# Reading the interface of a minibinder

The starting design is a 67-residue helical minibinder that lies against a hemerythrin-like domain-containing protein from Alphaproteobacteria.

Starting design: MSEDELFEPSPENFERLRRRIREALEEGDDGEGLRIFSRLHKELPPSAVHDLFSRIRATYRRIKAAQ

Target: MTSTIAGTIDGKVVWSDDMSVGCSALDDDHKILIQALNDFIEALENDEGVFVTDGIFMVLLDYTNFHFAREEAIMKACGYAGFEDHVKTHGELKEQLMDARTRYMRNPSPDLEDEIRDFLLSWLQSHILVRDMDYKGRVAASGQDLDSILANI

In silico complex, binder last:
């Protein structure tokens, strides 16, 4: 019996065009975040050790900061009504990622690895599948030059 | 060359830092490899950081397989 969570196959996130937020640059950011998450899950499954998993954590944290700044610039420029709440959610997600890394580096254990994997899966799916989809309609309707907005940050 | 000069962004310094990470990993000094990476990634575009670490991971796998 195969169990698949929405947007996952065998415990990994798989991009589909249904996840598009209507901006190819932000979609590309999401694809990189998905790849980094899947790399982390693979590294845990293969028991590749803390050098690999912490390196991927740094990639994930760095790309999350980059992506959130770009997403916020587009939401603000497009006049998305939920901008302030979305920015607050970004702050909470970044803090949760940093806390997860700190806990993992302090005492890496199989139980904590499972907890962190599940947290990261839920974190990315909730952000992409739910929160980011809220702005899709406004971004599509705005008529803004999204590439120009991103080039200026 | 001082360490601060080595972390100034340039293609030449990028290649020097990649080599130093590889050398640290070959010597079993995972901590030094991670320290260099943790400083280097801040100087790169995030997509380049992801590509860089993917290559380092592949190197690390080969080193561990040989041990």

All structures and outcomes here are computed, not measured.

Binder helices 3 and 4 cover a largely hydrophobic target surface running from Phe51 to Phe66, and helix 2 also reaches Phe51. The binder's Arg57 and Arg61 form salt bridges with an acidic patch made of target Asp39, Glu42 and Glu48. Every substitution is made in the best binder so far, called the incumbent.

## The hydrophobic face

Binder Pro46 touches target Tyr63 and Phe66, Val49 touches target Val59, and Phe53 sits among target Phe51, Val52, Gly55, Ile56 and Val59. What follows from changing proline 46 to phenylalanine, valine 49 to tyrosine and phenylalanine 53 to lysine?

Predicted binding is greatly reduced, and no reliable pose emerges. Burying lysine's charge is a plausible cause, though the added rings may also clash.

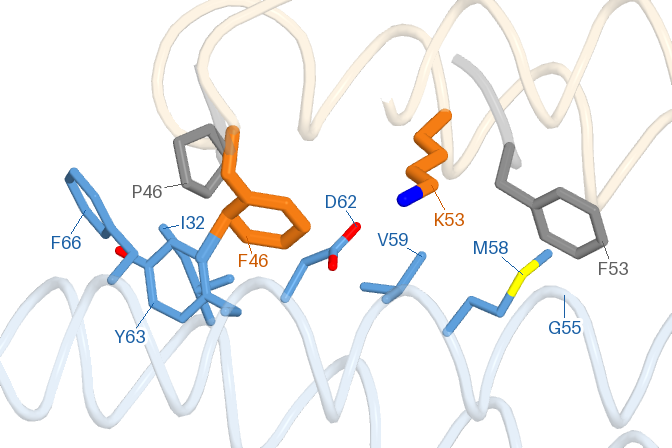
Phenylalanine 53 to lysine and proline 46 to phenylalanine, with old side chains gray, new ones orange, and target residues including Val59 and Tyr63 blue. Throughout, dashed lines are the polar contacts of just the one model drawn; some don't hold up in repeat predictions, and the text doesn't count them.

On helix 3, Phe37 rests against target Gly55 and Met58. How does phenylalanine 37 to tyrosine fare?

It comes out far behind in the prediction, with its placement uncertain. Only a hydroxyl is added, which suggests this site lacks room or a partner for it.

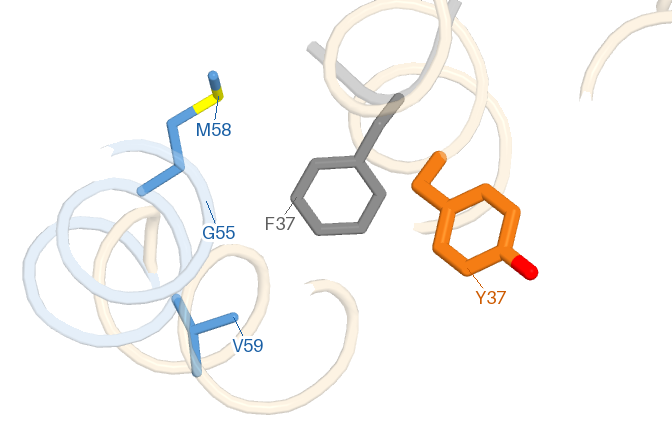
Phenylalanine 37 to tyrosine, overlaid on the earlier pose near target Gly55, Met58 and Val59.

Binder Leu25 meets target Phe51, and Ser38 meets target Met58. What about leucine 25 to methionine with serine 38 to threonine?

The pair is expected to hurt badly. The binder cannot be confidently placed, so no contacts explain why such mild substitutions cost so much.

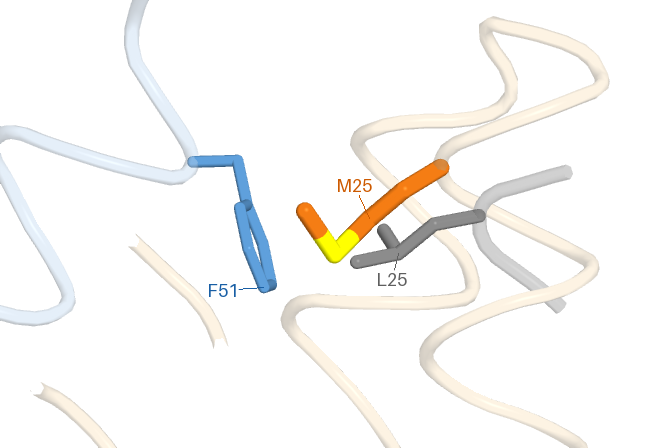
Leucine 25 to methionine beside target Phe51.

Binder Phe53 fills the hydrophobic centre, while Arg57 bridges to the acidic patch and touches target Val52. What do phenylalanine 53 to leucine and arginine 57 to alanine do?

They are predicted to diminish binding sharply, leaving no dependable pose. Alanine cannot form the salt bridges, but its share of the loss is unknown.

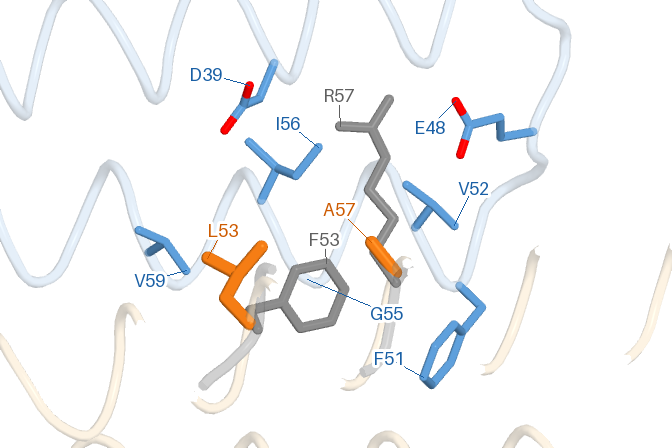
Phenylalanine 53 to leucine and arginine 57 to alanine, overlaid on the earlier pose near target Asp39, Glu48 and Val52.

## Around target Val59

Binder Ser47 grazes target Tyr63, and His50 leans on target Val59. How do serine 47 to glutamine and histidine 50 to asparagine compare with the incumbent?

Predicted binding is reduced. Gln47 only brushes target Ile32 and Tyr63, while Asn50 keeps the Val59 contact. A small amide may cover this surface less well than a ring.

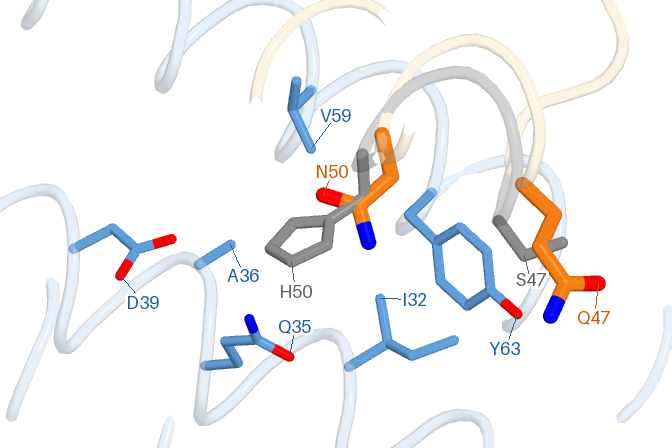
Serine 47 to glutamine and histidine 50 to asparagine near target Ile32, Val59 and Tyr63.

Binder Phe37 covers target Gly55 and Met58, and His41 contacts target Met58 and Asp62. What comes of phenylalanine 37 to glutamine with histidine 41 to arginine?

This design falls far behind in the prediction and has no trustworthy pose. Arginine could in principle pair with Asp62, but losing the hydrophobic ring may outweigh that.

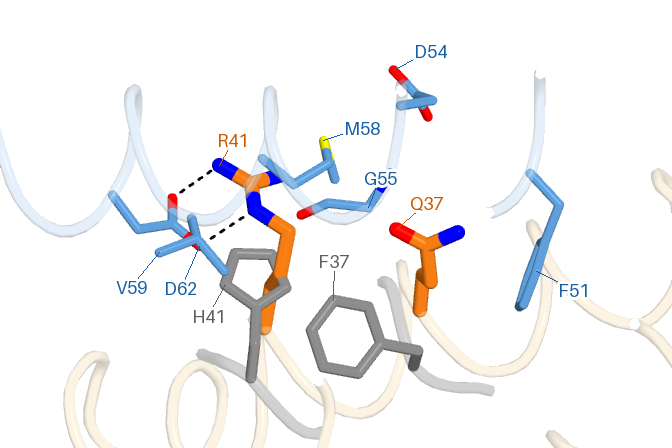
Phenylalanine 37 to glutamine and histidine 41 to arginine near target Gly55, Met58 and Asp62.

Binder His50 touches only target Val59. What is the effect of histidine 50 to phenylalanine?

It is predicted to boost binding, and this design becomes the incumbent. Phe50 keeps target Val59 and adds Ile32, Gln35 and Ala36, probably burying more nonpolar surface.

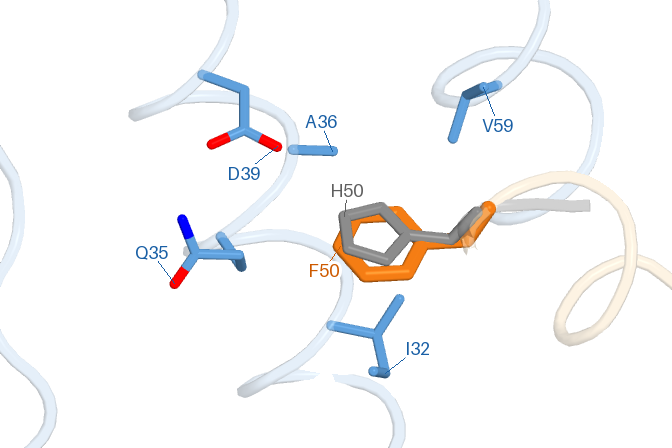
Histidine 50 to phenylalanine among target Ile32, Gln35, Ala36 and Val59.

## Around target Phe51

On helix 2, Leu25 lies against target Phe51. Where does leucine 25 to phenylalanine land?

It comes out behind in the prediction. Phe25 still touches Phe51, but binder Asp30 no longer does, and His41 loses target Asp62. The larger ring may shift the binder.

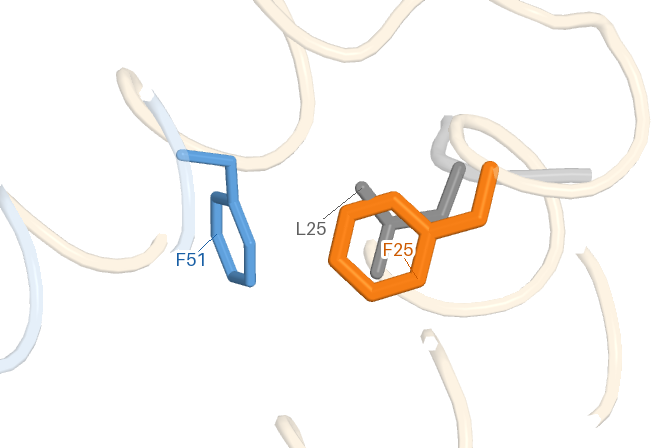
Leucine 25 to phenylalanine beside target Phe51.

Binder Leu25 and Tyr60 both contact target Phe51, and Tyr60 also reaches target Val52. What happens with leucine 25 to glutamine and tyrosine 60 to asparagine?

Predicted binding drops steeply, and the pose is unresolved. Polar amides probably make a poor enclosure for the target's ring.

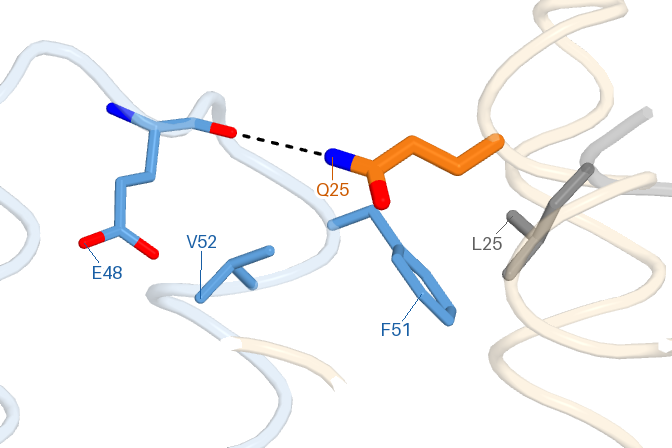
Leucine 25 to glutamine with target Glu48, Phe51 and Val52.

Binder Leu25 and Asp30 flank target Phe51, while Arg57 engages the acidic patch. How about leucine 25 to tyrosine, aspartate 30 to asparagine and arginine 57 to leucine?

Together they are expected to hurt severely, and the binder finds no convincing position. Crowding at Phe51 and lost salt bridges could both contribute.

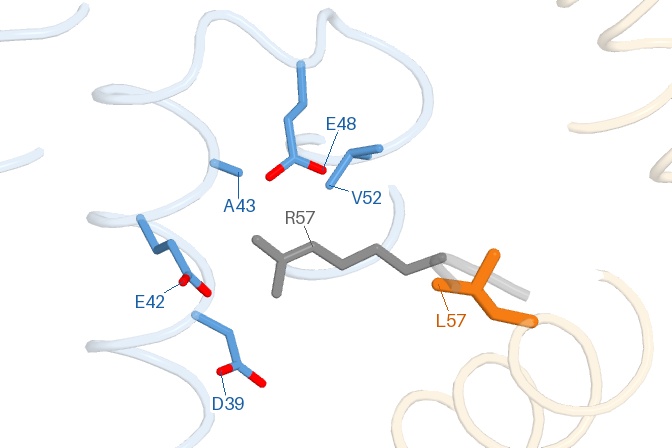
Arginine 57 to leucine, overlaid on the earlier pose near target Asp39, Glu42 and Glu48.

The binder's Asp30, Ile56 and central Phe53 all touch target Phe51. What results from aspartate 30 to glutamate, phenylalanine 53 to methionine and isoleucine 56 to leucine?

Predicted binding is improved, and all three carry forward. Each still touches Phe51, and Glu30 also meets target Gly49 and hydrogen-bonds to the backbone of target Val50 and Phe51. Binder Ile21 gains Phe51, while Tyr60 trades it for target Glu48 and a hydrogen bond to the Gly49 backbone. Glutamate's longer reach may matter, though no substitution is isolated.

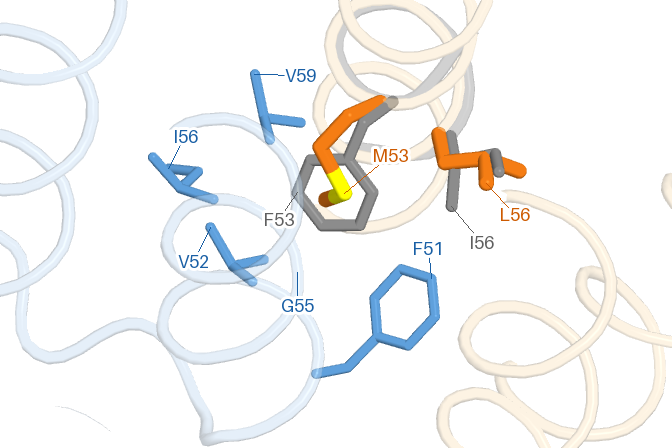
Phenylalanine 53 to methionine and isoleucine 56 to leucine near target Phe51, Gly55 and Val59.

## Along helices 3 and 4

In the incumbent, Pro46 sits against target Asp62, Tyr63 and Phe66. What does proline 46 to tryptophan bring?

It is predicted to diminish binding. Trp46 keeps those neighbours, and contacts appear elsewhere, including a salt bridge from binder Lys42 to target Asp62. However, Glu30 loses target Gly49 and its backbone hydrogen bonds, so bulk at one end may loosen the other.

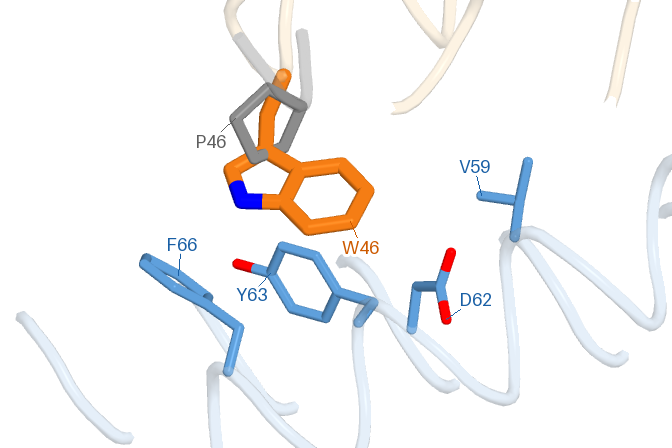
Proline 46 to tryptophan near target Asp62, Tyr63 and Phe66, with the old binder overlaid on the new pose.

Binder Glu43 has no lasting contact with the target, and Ser47 skims target Tyr63. How do glutamate 43 to threonine and serine 47 to lysine fare?

The design comes out ahead in the prediction and becomes the incumbent. Thr43 likewise has no stable partner, while Lys47 lies against target Ile32. Lysine's long hydrocarbon stem may help, although the two effects cannot be separated.

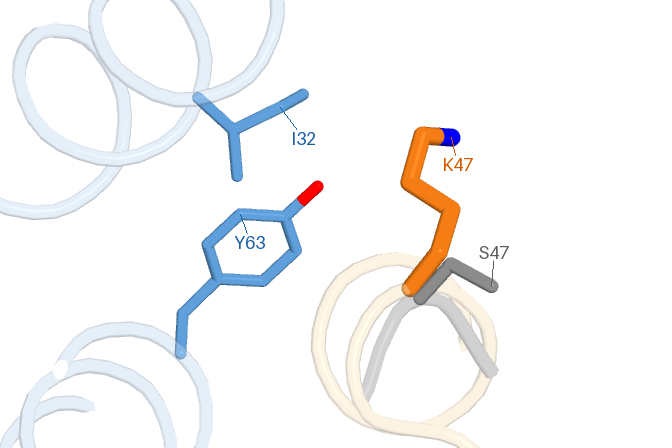
Serine 47 to lysine near target Ile32 and Tyr63.

Binder Leu34 contacts target Phe51, Asp54 and Met58. What about leucine 34 to isoleucine?

Predicted binding is essentially unchanged, so the incumbent stays. Ile34 touches target Val50 and Phe51, apparently an even trade.

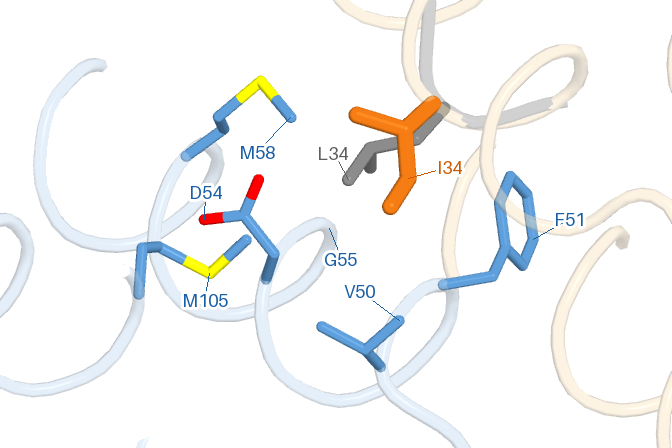
Leucine 34 to isoleucine near target Val50, Phe51, Asp54 and Met58.

Binder Lys47 rests on target Ile32. What follows from lysine 47 to phenylalanine?

The prediction is about level, and lysine is kept. Phe47 also touches Ile32, suggesting that nonpolar contact matters more here than charge.

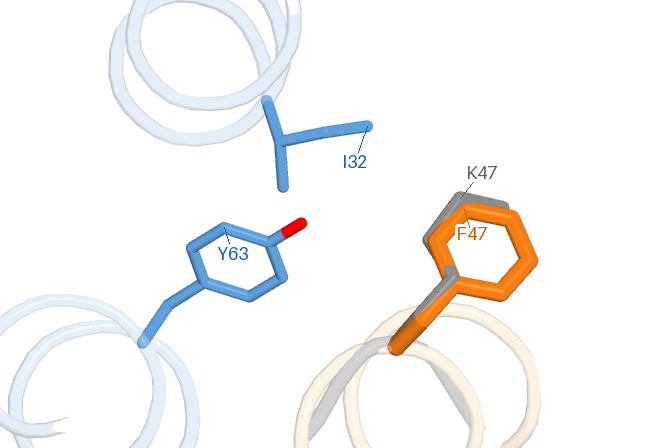
Lysine 47 to phenylalanine near target Ile32 and Tyr63.

Binder Pro46 meets target Tyr63 and Phe66, while Met53 spans the centre from target Phe51 to Val59. What do proline 46 to glycine and methionine 53 to alanine do?

Predicted binding is greatly reduced. Gly46 only grazes target Asp62 and Tyr63, and Ala53 scarcely reaches target Gly55 and Val59. Binder Tyr60 regains target Phe51, but Glu30 loses its backbone hydrogen bonds. The small residues probably leave gaps.

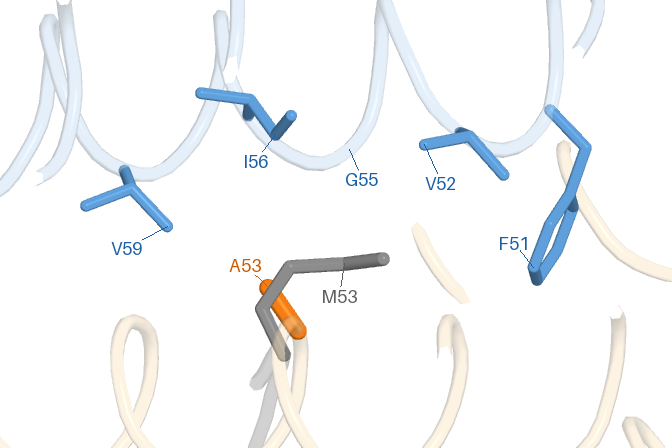
Methionine 53 to alanine near target Phe51, Gly55 and Val59.

## The whole interface

The best design carries Glu30, Thr43, Lys47, Phe50, Met53 and Leu56. It comes out far ahead of the start in the prediction, with a confidently modelled interface.

Final design: MSEDELFEPSPENFERLRRRIREALEEGDEGEGLRIFSRLHKTLPPKAVFDLMSRLRATYRRIKAAQ

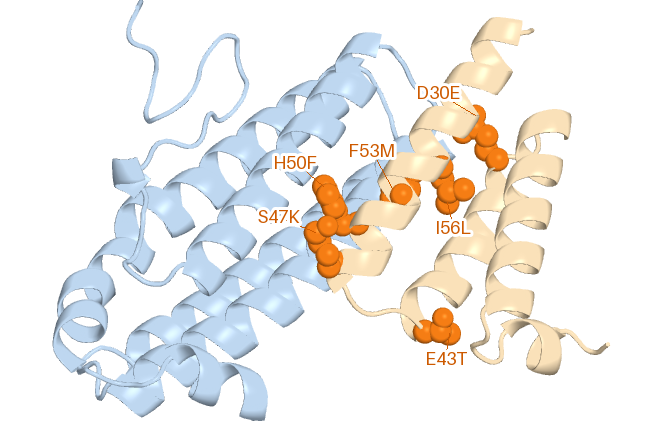
The final complex, with the target pale blue, the binder pale orange and side chains that differ from the start as orange spheres.

The predictions favor substantial nonpolar side chains at the centre: Phe37 and Met53 over target Gly55, and Phe50 between target Ile32 and Val59. They also favor aliphatic residues at binder positions 21, 25, 34 and 56 around target Phe51, a compact proline at 46, and a side chain at 47 that lies against target Ile32. At the polar edge, the favored design keeps Arg57 and Arg61 facing the acidic patch, with Glu30 and Tyr60 hydrogen-bonding to the target backbone.

Single substitutions argue against tyrosine at 37, phenylalanine at 25 and tryptophan at 46. Combined substitutions suggest also avoiding polar or very small residues in the hydrophobic centre, and the loss of Arg57.